# Changing a nanobody against acyl carrier protein

The target, a bacterial acyl carrier protein: MPTEDKLKKIFAEALGIPHGIVDDNLKYAELAEWDSVAHMTLIAAIEEAFDIMMDAEDVIEMSSFVRAKQIVAKYHQ

The starting nanobody: QVQLVESGGGVVQAGGSLRLSCAASGSNFKIFLMAWYRQAPGNVRRLVAAISLVKDMINYEDSVRGRFTISRDNAENTVSLQMNSLKPEDTAIYYCNVFVRNNPRGPLRQSWGQGTQVTVSS

Modelled complex:
Amino acid sequence: MPTEDKLKKIFAEALGIPHGIVDDNLKYAELAEWDSVAHMTLIAAIEEAFDIMMDAEDVIEMSSFVRAKQIVAKYHQ
Amino acid sequence: QVQLVESGGGVVQAGGSLRLSCAASGSNFKIFLMAWYRQAPGNVRRLVAAISLVKDMINYEDSVRGRFTISRDNAENTVSLQMNSLKPEDTAIYYCNVFVRNNPRGPLRQSWGQGTQVTVSS
Repeated sequence: MPTEDKLKKIFAEALGIPHGIVDDNLKYAELAEWDSVAHMTLIAAIEEAFDIMMDAEDVIEMSSFVRAKQIVAKYHQ
Repeated sequence: QVQLVESGGGVVQAGGSLRLSCAASGSNFKIFLMAWYRQAPGNVRRLVAAISLVKDMINYEDSVRGRFTISRDNAENTVSLQMNSLKPEDTAIYYCNVFVRNNPRGPLRQSWGQGTQVTVSS
């Protein structure tokens, strides 16, 4: 499965938002559904789906869909 | 594995206050977020307040904003919920929740307390 499509599905489910609005413009600061609980739900779902373990800095810095793609790529050789 | 111990629930008259506390204990765990949820009879469990330990952010359910305050004790892995101006509608079982790694290389999991009853009488 392409990494981006897999990640879009995870974002939509974890944030409770339509799949179609998950794109490179999606940012934590600009989306009410992306609160602190949703953030941790999202992190946990990504770690499970990609079999990775983000360090604390990556958990903090994952503030957009673009950033999430970059972080997953870092761990997913 | 983290263990959560809740305290501070009870019966109080409308307009009164209660302070709930949840202490996380155990070894080799790291907490990322601490939260309080509540469940009234016949309803689903819903978020009341959360405090992120990684982003220093706090969220409240709209109905408790300005009346409830979530706070963390820096030294103790303890989260508290100060509940002021209590209403009969706040009557529920209140549950402590954490997002945690139970071991430095473990997966991120949610863990739940046993719940503490809050009853607000009119």

The site centres on a target helix running from Ser36 to Glu48, with nonpolar Val37, Met40, Ile43 and Ala44 along it and acidic Glu47 and Glu48 at its end. Nearby on the target lie Tyr28, the loop from Asp51 to Met54, and helical Ala56, Val59 and Ile60.

Numbering is sequential along each chain, without an antibody scheme. The structures and binding effects described here, however plausible, are computed rather than measured.

## 1. Lys30Gly, Phe32Met and Gly106Arg

Is predicted binding stronger or weaker with Lys30Gly, Phe32Met and Gly106Arg? Neither; it is about equal, and the starting nanobody remains the current lead.

In CDR1, Met32 keeps phenylalanine's contact with target Met40 but not Val59, and Gly30 gives up a glancing touch on target Ala56. In CDR3, position 106 still only grazes target Met53. Nanobody Pro107 now meets target Glu47 and Glu48, while Leu108 trades target Met40 for a backbone hydrogen bond to Glu47. Gains and losses may cancel.

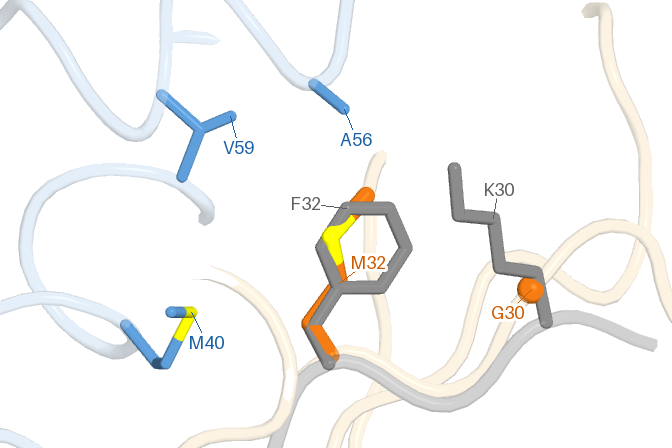
Phe32Met and Lys30Gly near target Met40, Ala56 and Val59, with old side chains gray, new ones orange and target residues blue. Dashes in these pictures mark polar contacts in a single prediction; only those that persist from model to model count as bonds in the text.

## 2. Pro107Arg

What is the verdict on Pro107Arg? Neutral, as predicted here, so it is set aside.

Proline at this CDR3 position has no lasting contact. Arginine lies against the target's acidic patch, forming salt bridges with Glu48 and Asp51 and a hydrogen bond to the Glu47 backbone. The backbone of nanobody Leu108 also bonds to target Glu47, while Lys55 stops packing against target Ile60. Well-matched charges do not guarantee an improvement.

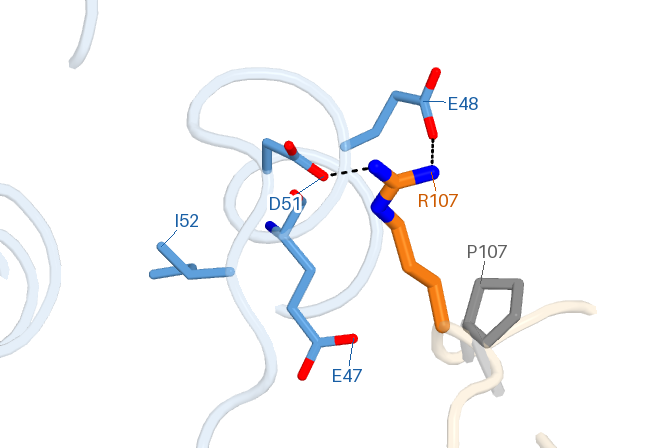
Pro107Arg with target Glu47, Glu48, Asp51 and Ile52.

## 3. Lys55Leu

Does Lys55Leu raise, lower or preserve predicted binding? It raises it, and this design becomes the current lead.

In CDR2, lysine rests against target His39 and Ile60 and hydrogen-bonds to the Ile60 backbone. Leucine instead sits against target Ser36 and His39. Lysine's bond disappears, as does one from nanobody Asn59 to the target's Ser36 backbone. Perhaps an uncharged side chain is easier to shield from water here, outweighing those losses.

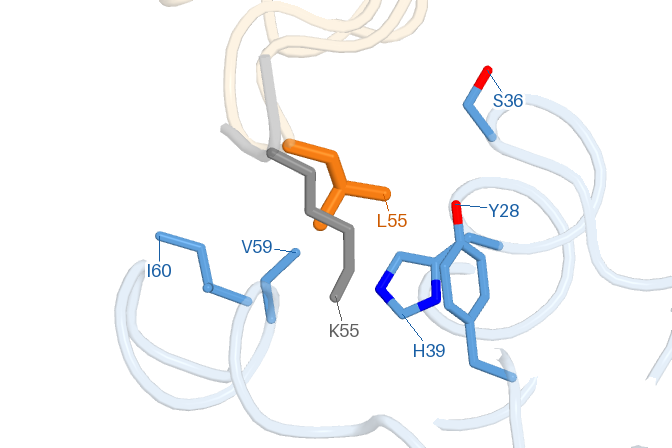
Lys55Leu with target Tyr28, Ser36, His39, Val59 and Ile60.

## 4. Phe32Leu, Asn59Leu and Leu108Phe

How do Phe32Leu, Asn59Leu and Leu108Phe alter the modelled interaction? It is greatly diminished, and all are dropped.

In the current lead, Phe32 touches target Met40, Asn59 hydrogen-bonds to target Ser36, and Leu108 covers target Met40, Ile43 and Ala44. The variant cannot be placed reliably on the target. A lost polar bond or crowding at the helix could contribute, but no single change can be blamed.

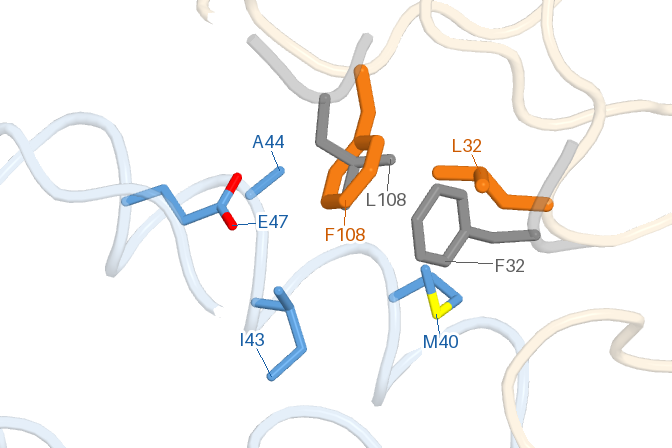
Leu108Phe and Phe32Leu with target Met40, Ile43, Ala44 and Glu47.

## 5. Gly106Ala

Is there any binding benefit from Gly106Ala? Neither benefit nor harm is predicted, so the current lead stands.

Alanine, like glycine, only brushes target Met53. Nanobody Leu108 gains a backbone hydrogen bond to target Glu47, without evident advantage.

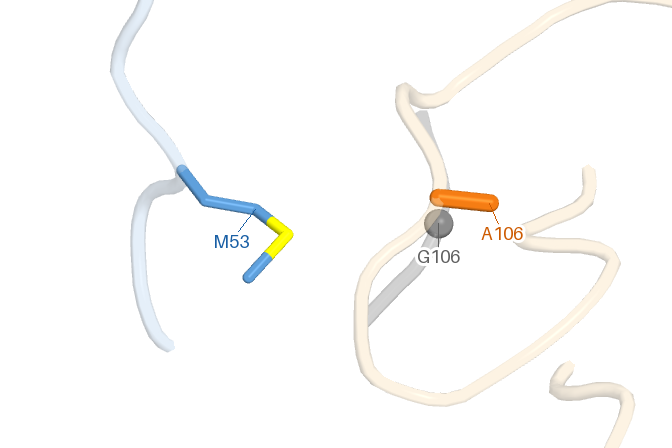
Gly106Ala beside target Met53.

## 6. Leu55Glu, Phe99Tyr and Leu108Tyr

Does the design with Leu55Glu, Phe99Tyr and Leu108Tyr gain or lose affinity? It is predicted to lose a great deal, and is discarded.

Beforehand, Leu55 meets target Ser36 and His39, Phe99 meets target Met40 and Thr41, and Leu108 lies along the same helix. Afterwards, no dependable arrangement emerges. Adding charge and hydroxyl groups to these nonpolar side chains may spoil their fit, though the effects cannot be separated.

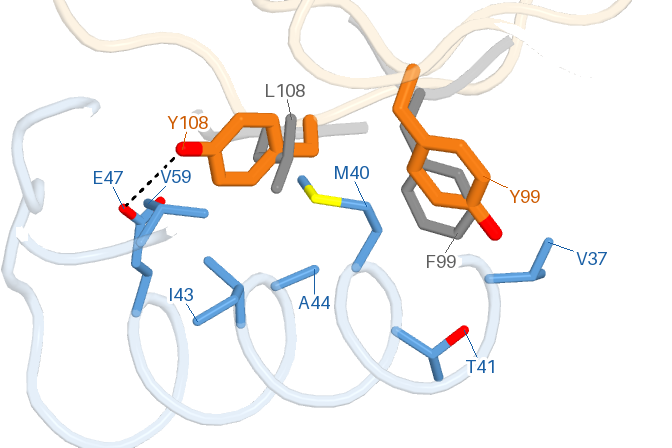
Leu108Tyr and Phe99Tyr with target residues including Met40, Thr41, Ile43 and Ala44.

## 7. Lys30Ser

Stronger or weaker: which describes binding with Lys30Ser? Neither; it is computed to be about equal, and lysine stays.

Lysine only skims target Ala56, and serine makes no consistent contact, suggesting that this CDR1 position contributes little.

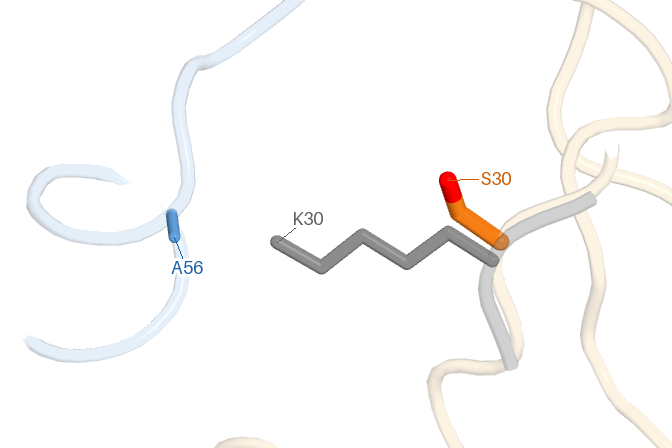
Lys30Ser near target Ala56.

## 8. Arg101Asn

What is the verdict on Arg101Asn? Severely detrimental in the prediction, so arginine stays.

From CDR3, Arg101 forms a salt bridge with target Glu47, leans on Met53 and hydrogen-bonds to the Met54 backbone. With asparagine, the nanobody's placement becomes uncertain. A short, neutral side chain cannot supply the charge and probably cannot span these partners.

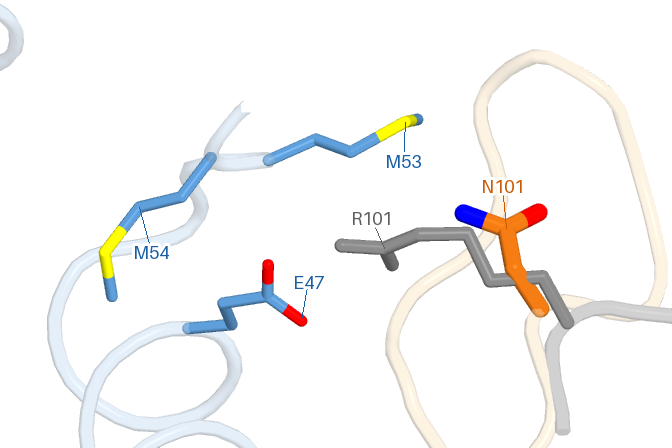
Arg101Asn with target Glu47, Met53 and Met54.

## 9. Leu33Tyr, Met57Leu and Arg101Ser

Consider Leu33Tyr, Met57Leu and Arg101Ser: do they raise, lower or preserve expected binding? They lower it sharply, and none is kept.

In the current lead, Leu33 nestles against target Ser36, Val37 and Met40, and Met57 touches target Tyr28. The variant yields no trustworthy complex. Losing Arg101 may be enough, as design 8 suggests, so the other changes cannot be judged individually.

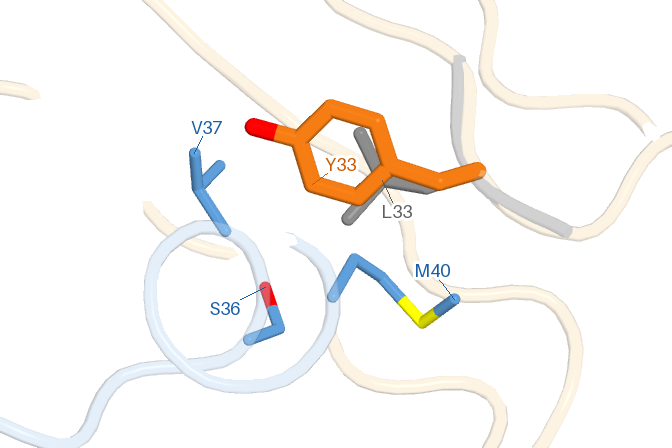
Leu33Tyr, laid onto the earlier design's pose, with target Ser36, Val37 and Met40.

## 10. Pro104His

How does Pro104His alter the interaction? It leaves the predicted strength essentially unaltered, and is not carried forward.

Either residue at this CDR3 position scarcely reaches target Met53. Nanobody Asn59 regains its hydrogen bond to the target's Ser36 backbone, to little effect.

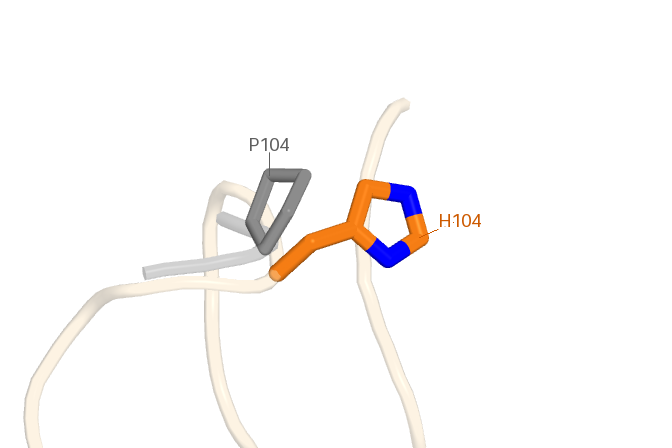
Pro104His, with no target residue near enough to draw.

## 11. Pro107Arg

Is there any binding benefit from Pro107Arg with Leu55 present? Yes, a predicted benefit, making this the current lead.

Where proline makes no regular contact, arginine lies against target Glu47 and Glu48, whose charge it complements. CDR2 also gains contacts: Leu55 with target Met40 and Ile60, and Met57 with target Ser36. The same change is neutral in design 2, so its value appears to depend on position 55, perhaps through how the whole nanobody sits.

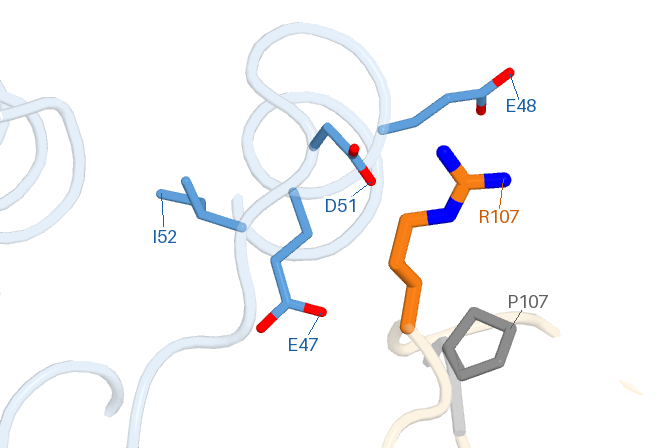
Pro107Arg beside target Glu47, Glu48, Asp51 and Ile52.

## 12. Gly106Ala

Does the current lead, now carrying Arg107, gain or lose affinity with Gly106Ala? It gains predicted affinity, and alanine is kept.

Position 106 still just grazes target Met53, so the contacts do not explain this. Alanine restricts the backbone more than glycine and might steady the loop in a way that helps only beside Arg107, which design 5 lacks.

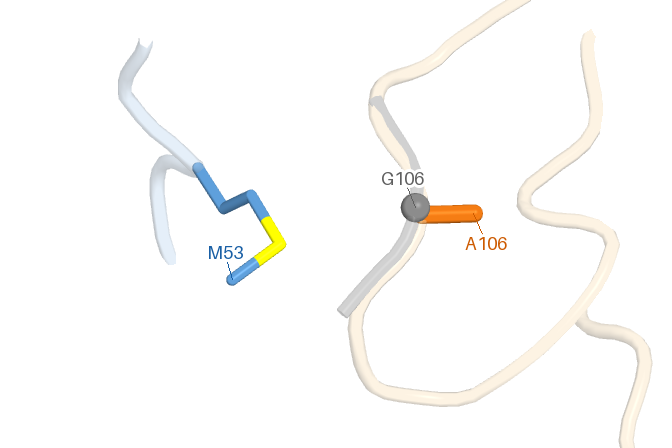
Gly106Ala near target Met53.

## 13. Val54Ile, Asp56Asn and Met57Glu

Is modelled binding stronger or weaker with Val54Ile, Asp56Asn and Met57Glu? Stronger, and all three CDR2 changes join the current lead.

Valine touches target Ile60, whereas the larger isoleucine also reaches Met40, Ala56 and Val59. Position 57 leaves target Ser36 to rest against and hydrogen-bond with Tyr28. Position 56 has no stable contact either way, and nanobody Leu108 loses target Met40. Fuller nonpolar packing and the new bond may both help, but neither is tested alone.

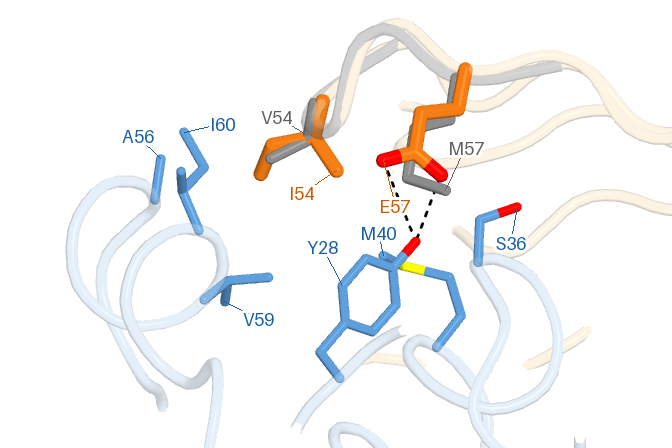
Val54Ile and Met57Glu with target Tyr28, Ser36, Met40, Ala56, Val59 and Ile60.

## 14. Arg109Tyr

What is the verdict on Arg109Tyr? Detrimental, according to the prediction, so it is dropped.

Neither side chain holds a contact with the target, leaving the cause unclear. Arginine might support the shape of CDR3 or attract the acidic patch from a distance.

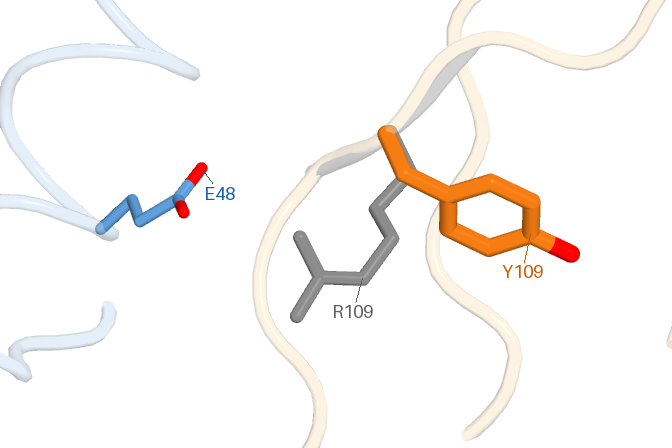
Arg109Tyr with target Glu48.

## 15. Phe99Leu

Does Phe99Leu raise, lower or preserve computed binding? It lowers it greatly, and phenylalanine stays.

The ring covers target Met40 and Thr41, while leucine retains only Met40. Nanobody Phe32, Leu33 and Ile54 lose target Val59, Ser36 and Met40, respectively. New contacts from Asn59 to target Val37 and Leu108 to target Glu47 do not compensate. The broad ring probably helps seat the surrounding interface.

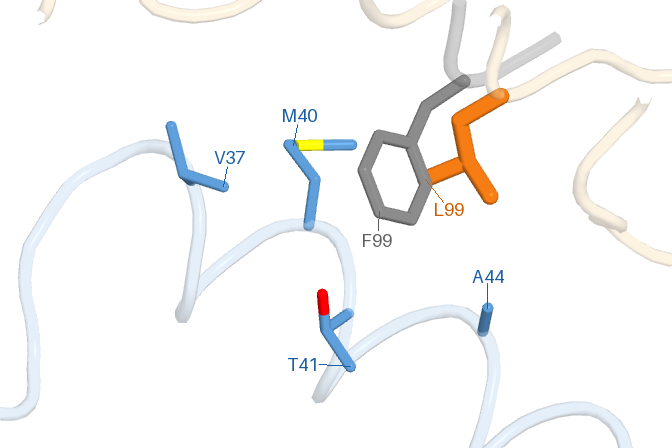
Phe99Leu with target Val37, Met40, Thr41 and Ala44.

## 16. Asn59Ser

How does Asn59Ser alter the interaction? Its predicted strength is about the same, and the current lead stands.

Asparagine in CDR2 hydrogen-bonds to target Ser36, which the shorter serine hardly reaches. That bond appears dispensable.

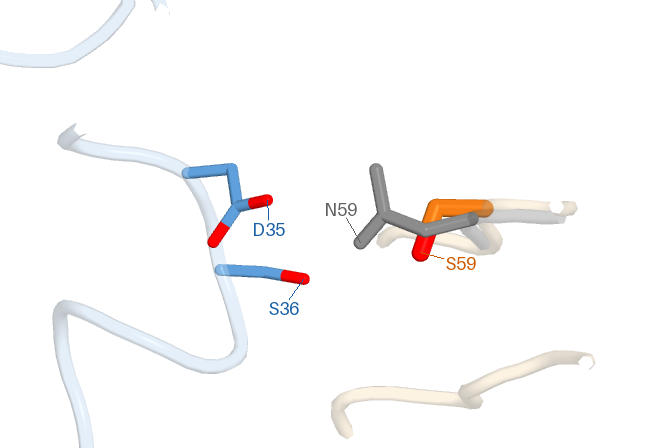
Asn59Ser with target Asp35 and Ser36.

## What does this target want from a binder?

Design 13 is the best overall, predicted to be far better than the start. It carries Val54Ile, Lys55Leu, Asp56Asn, Met57Glu, Gly106Ala and Pro107Arg.

Its sequence: QVQLVESGGGVVQAGGSLRLSCAASGSNFKIFLMAWYRQAPGNVRRLVAAISLILNEINYEDSVRGRFTISRDNAENTVSLQMNSLKPEDTAIYYCNVFVRNNPRARLRQSWGQGTQVTVSS

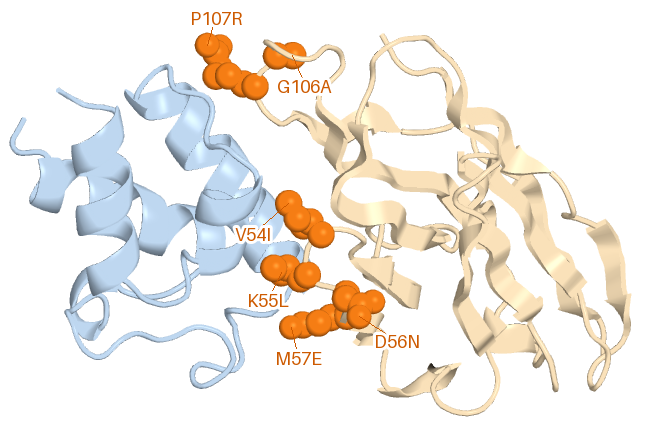
The final complex, with the target pale blue, the nanobody pale orange and side chains that differ from the start as orange spheres.

The predictions favor nonpolar packing around target Met40, supplied by nanobody Phe32, Leu33, Ile54, Leu55 and Phe99, with Leu108 over target Ile43 and Ala44. Single changes support phenylalanine over leucine at 99 and leucine over lysine at 55.

At the acidic patch they favor long, positive side chains: Arg101 for target Glu47 and, once Leu55 is present, Arg107 for target Glu47, Glu48 and Asp51. Alanine at nanobody position 106 then helps too. Glu57 offers a hydrogen bond to target Tyr28, though it and Ile54 are supported only as part of a group.

They disfavor shortening nanobody Arg101, shrinking Phe99 or swapping Arg109 for tyrosine. Aromatic residues at 108 are suspect, but appear only in combinations. Positions 30 and 104 look tolerant, and a neutral change can be worth retrying once the rest of the binder has changed.